# Mutating an antibody Fv against a bacterial urease-associated protein

A glutamate projects from a helix of this bacterial urease-associated protein, its negative charge set among alanines and leucines. That helix and the neighbouring loops form the site for an antibody Fv. All structures and binding effects here are computed, not measured.

Target: MALELRPNCEGCDKDLPPAATDAMICSYECTWCSACVDRLRNVCPNCGGGFVPRPIRPATEWRPGLSVAQRPASTRRVHMSFSWVQAQELSAALAGIDPAAR

Starting Fv: VH: QVQLQESGPGLVKPSETLSLTCSVSGASVSRSFYIWIRQPAGKGLEWIGRFFNNLYTAYNPSLRSRVTMSVDTSKNQFSLKLTSVTAADTAVYYCARDSLKFRTPYLMDYWGQGTLVTVSS VL: DIQMTQSPATLSASVGDRVSITCRASQSIEKDLAWYQQKPGKAPKLLIYKASSLQSGVPSRFSGSGSGSEFTLTISSLQPDDFAIYYCQQDNSRLTTFGQGTKVEIK

Structure prediction before any mutation:
């Protein structure tokens, strides 16, 4: 079982292919670009937790059976179901609390 | 199951302060957005304000100078005060909850039954 | 402030009819629109959120459509339980606003 690589930012719909260096994930694997994470002030609107850079899955099969070709990214595009105002209200409530203390 | 219930005086004199309390059961008052909304007889709905515990509060600008919301986590209740009331403040007052569910919007999906407050001499 | 205007103000219809209610916003609200049903003496009940998503427990005869500044609630086959007042609500700005309501009544 591996981290699901999702194809787009939930906030702005920017493409985030496996090699993207600006893809960020929360602990429930919600995927956002770094610009949208800044706009969220590091508060995931789904769970309230923080974000980390998404790991890069290699294209080259350096170890047997382990590559993007062997474990491809998801093609299912997901968009946030709430408004930016709603997301930013949660950010305003939680951003002043260190993620580890949330 | 989440339940909300408004309580407070049904009659308030002009120029006095309207005070209402919403009792919450089945959910924590400190872990969601909670809202006050009012509806004058035969009229539409007016949003008064929303808050998230003591961390975030927003009020309707038309009421901002007269309205205060507060929370009592020990009683699992939140409250509304509206000062200097007039007959225009006569309405059914509702408390409501925005649910923080995974991948759904913050929705007013839980409402109290409403309480009528009449402003009259 | 974002003003929400509903039409018609009153709609007379028979059981089984297909009915539609329109809501217009004074500026684009993308898809940040919800629909509520309110019966006399009761609190509003959420039907539709994000313009077209059906709330859990709401019958599939209710549907929503639209984006930007014009939105529609449709009841595909009106039932006796559907005679009520319907409100649209935007949450695209910090000031939440509602339409003035549409009363659906028996013909």
């Amino acid at each position: 079982m591996a981290l699901e690589l999702r194809p787009n930012c939930e906030g702005c719909d920017k493409d985030l292919p496996p090699a993207a260096t600006d893809a960020m994930i929360c602990s429930y694997e919600c995927t956002w670009c770094s610009a949208c994470v800044d706009r969220l002030r590091n508060v995931c609107p789904n769970c309230g937790g923080g974000f980390v850079p998404r790991p890069i899955r290699p294209a080259t099969e350096w170890r047997p059976g382990l590559s993007v070709a062997q474990r491809p990214a998801s093609t299912r595009r997901v968009h946030m179901s709430f408004s930016w105002v709603q997301a930013q209200e949660l950010s305003a409530a939680l951003a002043g609390i260190d993620p580890a203390a949330r | 199951q989440v339940q909300l219930q408004e309580s407070g005086p049904g009659l308030v004199k002009p120029s006095e302060t309207l005070s209402l309390t919403c009792s919450v059961s089945g959910a924590s008052v400190s872990r969601s957005f909670y809202i006050w909304i009012r509806q004058p007889a035969g009229k539409g709905l007016e949003w008064i304000g929303r808050f998230f515990n003591n961390l975030y509060t927003a009020y309707n600008p038309s009421l901002r100078s007269r309205v205060t919301m507060s929370v009592d986590t020990s009683k699992n209740q939140f409250s509304l005060k509206l000062t200097s009331v007039t007959a225009a403040d006569t309405a059914v007052y509702y408390c409501a909850r925005d649910s923080l569910k995974f991948r759904t919007p913050y929705l007013m999906d839980y409402w109290g039954q409403g309480t009528l407050v009449t402003v009259s001499s | 402030d974002i003003q929400m205007t509903q039409s018609p103000a009153t709609l007379s219809a028979s059981v089984g009819d297909r009915v539609s209610i329109t809501c217009r916003a004074s500026q684009s609200i993308e898809k940040d629109l919800a629909w509520y049903q309110q019966k006399p003496g009761k609190a509003p009940k959420l039907l539709i959120y994000k313009a077209s998503s059906l709330q859990s427990g709401v019958p599939s005869r209710f549907s929503g459509s639209g984006s930007g500044s014009e939105f529609t609630l449709t009841i595909s086959s009106l039932q006796p339980d559907d005679f009520a007042i319907y409100y649209c609500q935007q949450d695209n700005s910090r000031l939440t606003t509602f339409g003035q309501g549409t009363k659906v009544e028996i013909k």

Numbering runs sequentially along each chain, without an antibody numbering scheme. Each candidate is built on the incumbent, the best design so far, and compared with it.

## Along the helix and its neighbouring loops

Flagging heavy-chain L55N/Y56L/F102Y: probably far looser than the incumbent. In CDR-H2, Leu55 rests on target Ala93, while Tyr56 hydrogen-bonds to target Glu89 and covers Ala92 and Ala93. In CDR-H3, Phe102 meets target Asn46. The candidate has no reliable pose, so the mutations cannot be separated, though leucine cannot supply the tyrosine's hydrogen bond.

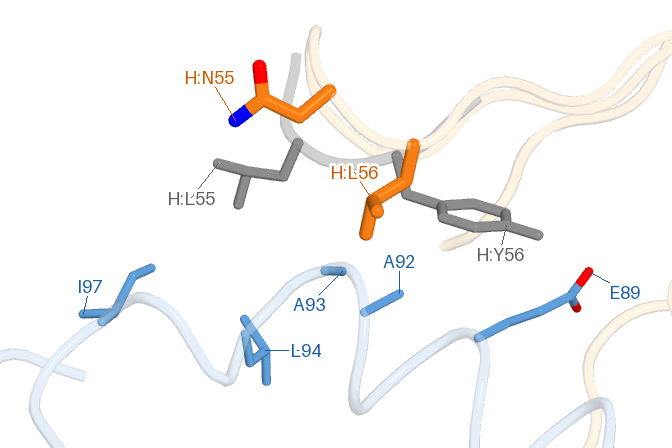
Heavy-chain Y56L/L55N laid onto the earlier pose near target Glu89, Ala92 and Ala93, with old side chains gray, new ones orange and target residues blue. Only one of the repeated predictions is pictured each time, with dashes for its possible hydrogen bonds; a bond that most other predictions lack is treated as absent in the text.

The predicted interface for light-chain D91H is likely far worse than the incumbent's. Asp91 in CDR-L3 hydrogen-bonds to target Gln86 and, through a backbone bond, to Ser83. Histidine changes both shape and charge, but with no dependable pose the cause stays open.

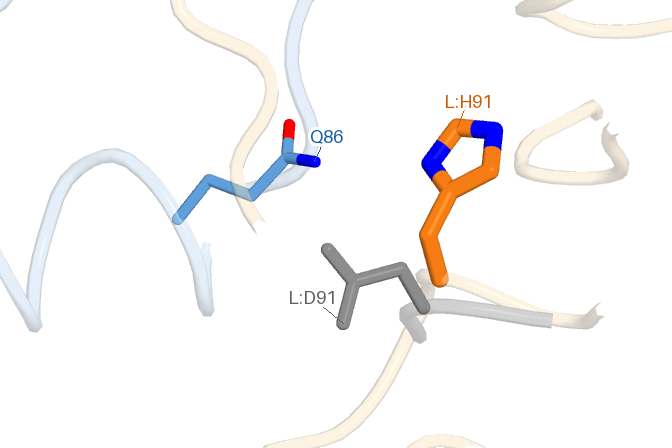
Light-chain D91H laid onto the earlier pose beside target Gln86.

The heavy-chain Y106W variant should bind about as well as the incumbent. Tryptophan at this CDR-H3 position gives up the tyrosine's hydrogen bond to the target Pro45 backbone, but packs against Pro45 and Ala87 as well as Gln86 and Leu90. Broader packing may offset the lost bond. The mutation is not kept.

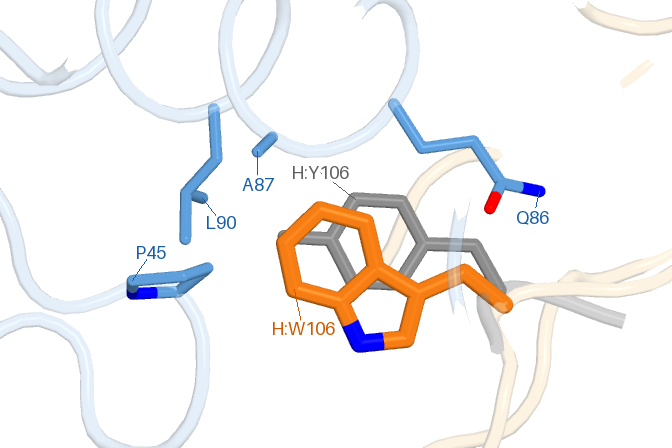
Heavy-chain Y106W among target Pro45, Gln86, Ala87 and Leu90.

Carrying heavy-chain F102Y, the modelled complex appears as stable as the incumbent. Phenylalanine lies against target Asn46, whereas tyrosine only grazes Asn46 and Tyr28. The hydroxyl brings no evident benefit, so Phe102 stays. This also points to the CDR-H2 mutations as the likelier trouble in the first candidate.

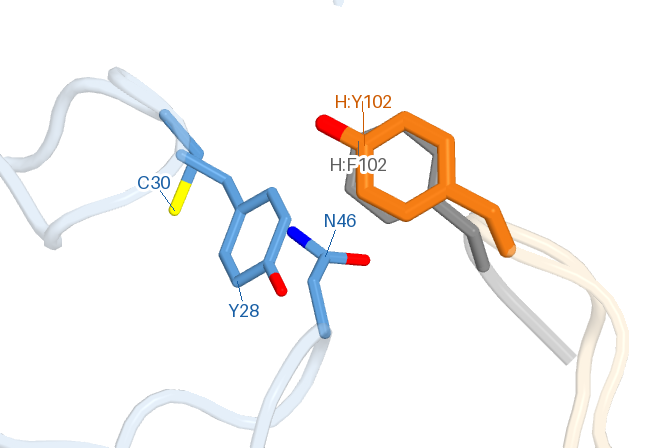
Heavy-chain F102Y near target Tyr28, Cys30 and Asn46.

## CDR-H3 and the surrounding loops

Flagging heavy-chain D98Q: probably tighter than the incumbent. Asp98 has no consistent target contact, and the longer, neutral glutamine just reaches target Gln86. Heavy-chain Tyr106 trades target Leu90 for Phe82, and light-chain Lys50 loses its contacts with target Ser81 and Phe82. These shifts do not clearly explain the gain, though removing a charge at the interface may help. D98Q is carried forward.

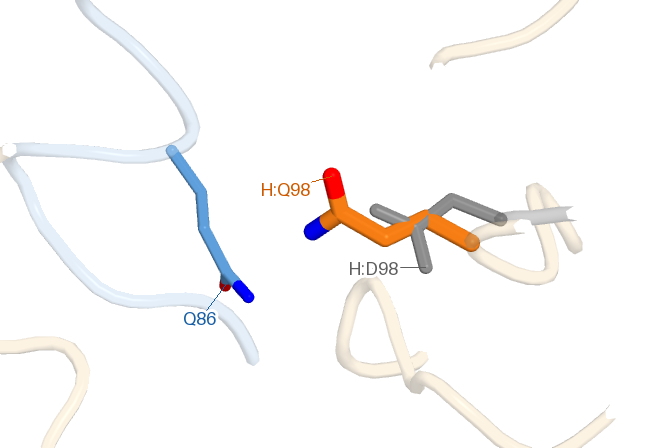
Heavy-chain D98Q beside target Gln86.

For heavy-chain R103W, the predicted interface is likely far worse than the incumbent's. Arg103 forms a salt bridge with target Glu10, despite the like charge of target Arg6 nearby. Tryptophan yields no settled pose, plausibly because its bulky, neutral ring cannot replace that pairing.

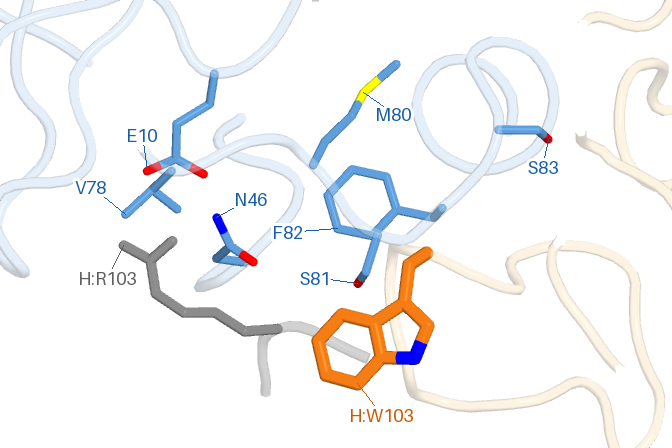
Heavy-chain R103W laid onto the earlier pose near target Glu10, Val78 and Ser81.

The heavy-chain F52I/Y56H/Y106K variant should bind far less tightly than the incumbent. It replaces Phe52 over target Ala93, Tyr56 at target Glu89, and Tyr106 against target Phe82 and Gln86. No trustworthy pose emerges. Lost aromatic surface and a charge in a largely nonpolar spot could both contribute.

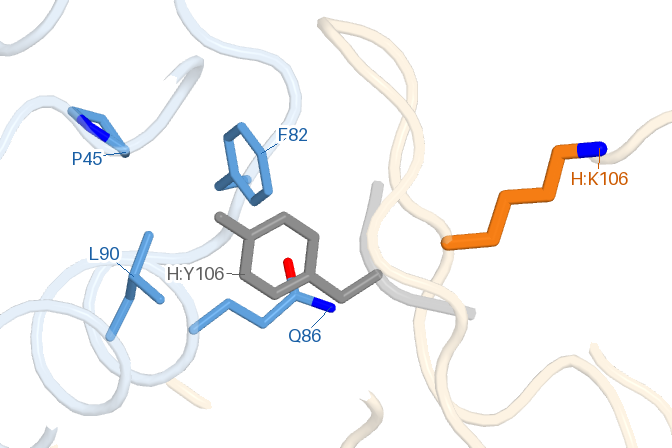
Heavy-chain Y106K with target Pro45, Phe82, Gln86 and Leu90.

Carrying heavy-chain L55P/F102N and light-chain D91G, the modelled complex appears far less stable than the incumbent. The original residues contact target Ala93, Asn46 and Ser83/Gln86, respectively. Proline restricts a backbone and glycine loosens one, so loop shapes may suffer, but the uncertain pose singles out no mutation.

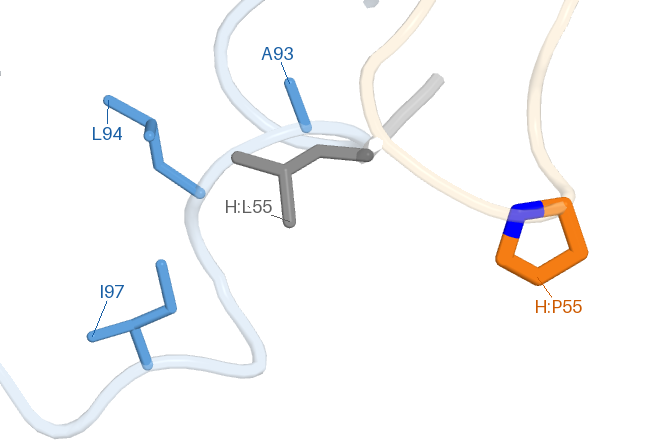
Heavy-chain L55P laid onto the earlier pose near target Ala93, Leu94 and Ile97.

Flagging heavy-chain T104G: probably tighter than the incumbent. Both residues make a backbone hydrogen bond to target Ser81. With glycine, heavy-chain Gln98 hydrogen-bonds to target Gln86, heavy-chain Arg103 meets target Cys30, and light-chain Lys50 regains its bond to the target Phe82 backbone, although heavy-chain Phe102 leaves target Asn46. Removing the side chain may let CDR-H3 settle more comfortably. T104G joins the incumbent.

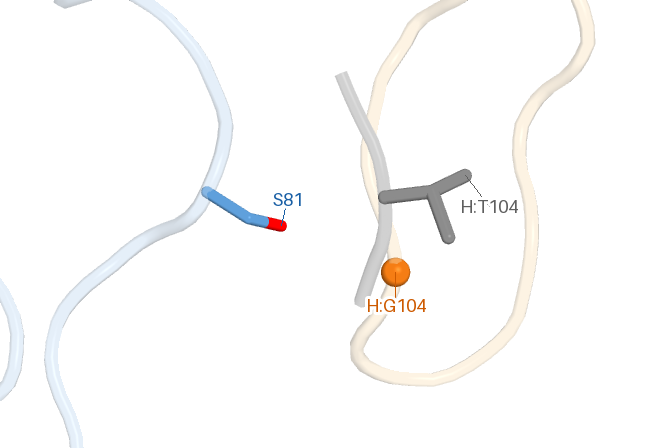
Heavy-chain T104G beside target Ser81.

## Around target Glu89 and Gln86

The predicted interface for heavy-chain Y56D is likely far worse than the incumbent's. Aspartate removes the ring covering target Ala92 and Ala93 and replaces a hydrogen-bond donor with a negative charge near target Glu89. The pose is unreliable, but repulsion and lost packing are reasonable suspects.

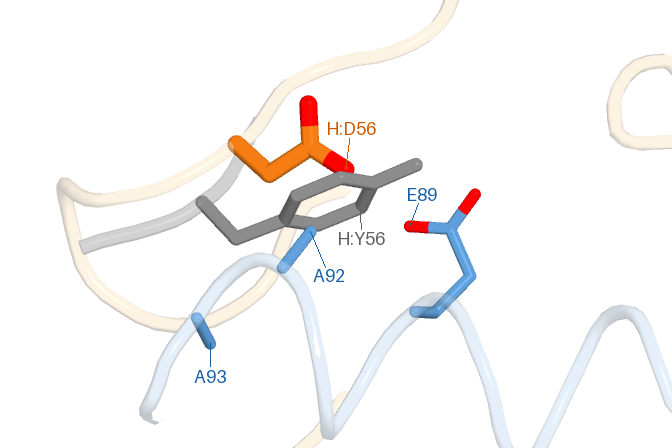
Heavy-chain Y56D near target Glu89, Ala92 and Ala93.

The heavy-chain R50S variant should bind far less tightly than the incumbent. Arg50 in CDR-H2 forms a salt bridge with target Glu89, while the short, neutral serine makes no lasting target contact. The bond from heavy-chain Gln98 to target Gln86 also disappears. This single mutation suggests that the charge pair is a major anchor.

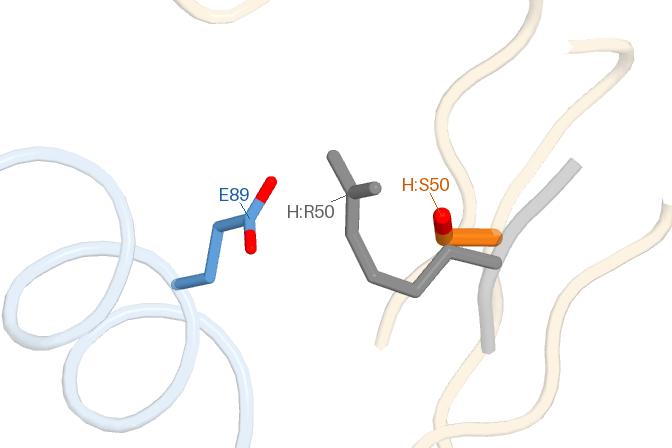
Heavy-chain R50S near target Glu89.

Carrying heavy-chain Y106W and light-chain D91F/L95N, the modelled complex appears more stable than the incumbent. Trp106 loses the hydrogen bond to target Pro45 but packs against Pro45, Phe82, Gln86 and now Leu90. Phe91 keeps the backbone bond to target Ser83 and exchanges the Gln86 hydrogen bond for packing on Phe82, Ser83 and Gln86. Position 95 stays off the target.

Heavy-chain Gln98 also loses its bond to target Gln86, so packing seems to replace polar contacts around that residue. Y106W alone was neutral in an earlier background, and no mutation can take sole credit here. All three are carried forward.

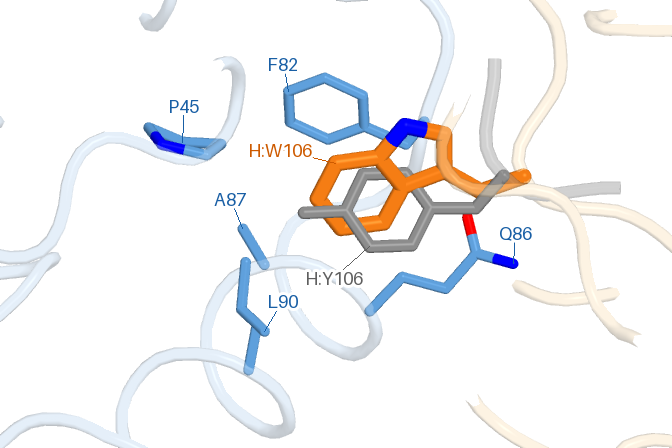
Heavy-chain Y106W among target Pro45, Phe82, Gln86, Ala87 and Leu90.

Flagging heavy-chain R50M/F102H with light-chain R94S: probably far looser than the incumbent. Heavy-chain Arg50 and light-chain Arg94 both form salt bridges with target Glu89 in the incumbent, and Phe102 again rests on target Asn46. No credible pose remains. Losing both positive charges is a likely cause, consistent with R50S, though F102H is not isolated.

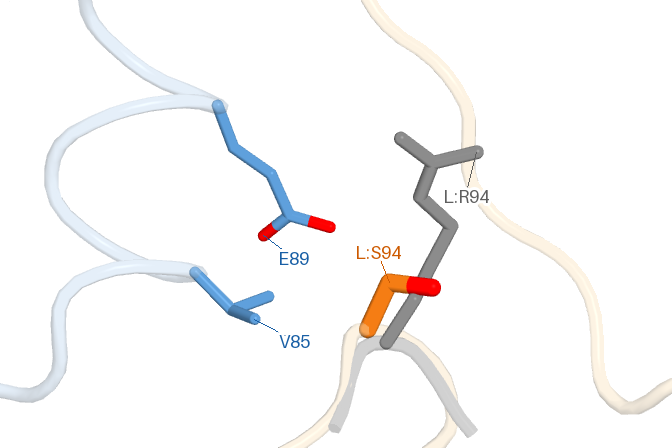
Light-chain R94S laid onto the earlier pose near target Val85 and Glu89.

## The helix flank and the Ser81–Ser83 loop

For heavy-chain F52Y/F102L with light-chain S93V, the predicted interface is likely equal to the incumbent's. Tyr52 keeps the ring's packing on target Leu90 and Ala93, Leu102 still meets target Asn46, and Val93 brushes target Val85 as serine does. The preserved contacts fit the unchanged outcome, and the incumbent stays.

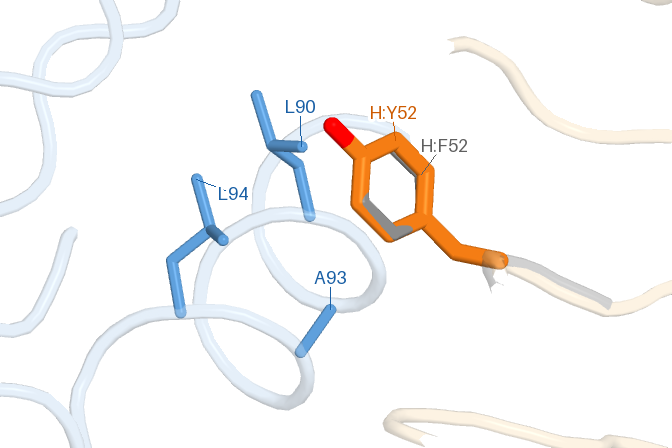
Heavy-chain F52Y against target Leu90, Ala93 and Leu94.

The heavy-chain G104L variant should bind less tightly than the incumbent. Leucine loses glycine's backbone bond to target Ser81 and only skims Ser81 and Phe82. Heavy-chain Pro105 moves against target Ser81, while heavy-chain Arg103 loses its packing on target Val78. As with threonine, a side chain here seems to hinder the loop's fit.

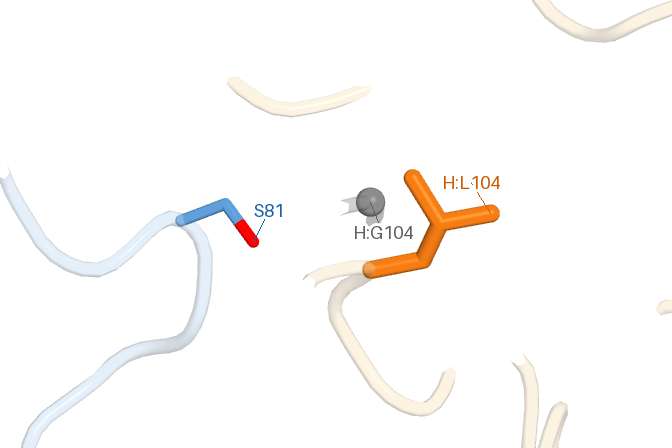
Heavy-chain G104L beside target Ser81.

Carrying heavy-chain Y56L/G104T and light-chain R94T, the modelled complex appears far less stable than the incumbent. Leu56 still touches target Glu89 but loses the hydrogen bond and the packing on Ala92 and Ala93. Thr104 loses the bond to target Ser81, which heavy-chain Arg103 picks up. Thr94 gives up the Glu89 salt bridge and only grazes target Val85. Any of these losses could contribute.

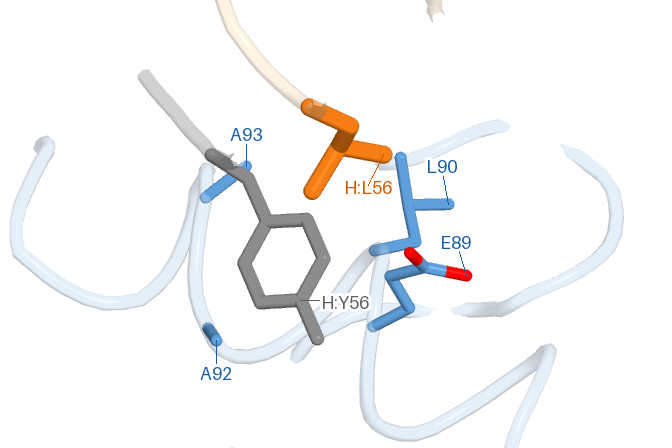
Heavy-chain Y56L with target Glu89, Leu90, Ala92 and Ala93.

Flagging light-chain K50I/F91V/S93D: probably indistinguishable from the incumbent. Ile50 in CDR-L2 trades the hydrogen bond to target Phe82 for packing on Ser81. Val91 retains the backbone bond to target Ser83 and packing on Gln86, while Asp93 remains marginal at target Val85. A full ring at position 91 appears dispensable in this combination. None of the three is kept.

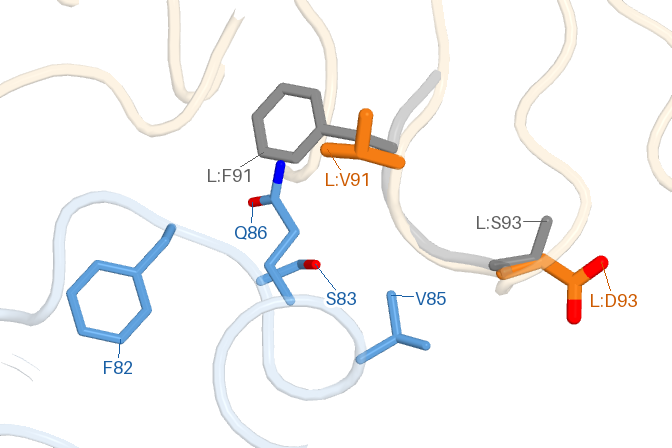
Light-chain F91V/S93D near target Phe82, Ser83, Val85 and Gln86.

## What the target asks of a binder

The best design carries heavy-chain D98Q/T104G/Y106W and light-chain D91F/L95N. It has a confidently modelled interface and is predicted to bind far better than the start.

Final Fv: VH: QVQLQESGPGLVKPSETLSLTCSVSGASVSRSFYIWIRQPAGKGLEWIGRFFNNLYTAYNPSLRSRVTMSVDTSKNQFSLKLTSVTAADTAVYYCARQSLKFRGPWLMDYWGQGTLVTVSS VL: DIQMTQSPATLSASVGDRVSITCRASQSIEKDLAWYQQKPGKAPKLLIYKASSLQSGVPSRFSGSGSGSEFTLTISSLQPDDFAIYYCQQFNSRNTTFGQGTKVEIK

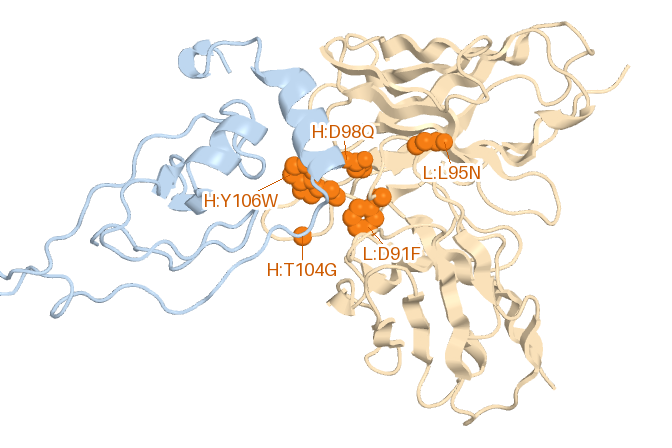
The final complex, with the target pale blue, the binder pale orange and side chains that differ from the start as orange spheres.

The predictions favor surrounding target Glu89 with positive charges and hydrogen-bond donors: heavy-chain Arg50 and Tyr56, with light-chain Arg94, which is only mutated in combinations. They also favor heavy-chain Arg103 opposite target Glu10. The helix's nonpolar face at Leu90, Ala92 and Ala93 suits the rings of heavy-chain Phe33, Tyr56 and Phe52 or Tyr52, alongside Leu55.

Around target Phe82 and Gln86, the favored combination is a large aromatic at heavy-chain 106, a nonpolar residue at light-chain 91 that keeps the backbone bond to Ser83, and glutamine over aspartate at heavy-chain 98. Glycine is preferred at heavy-chain 104, beside target Ser81. Heavy-chain 102 and light-chain 50 and 93 tolerate some variation.

The predictions argue against removing either salt-bridging heavy-chain arginine, placing an acid at heavy-chain 56, adding bulk at heavy-chain 104, or putting histidine at light-chain 91.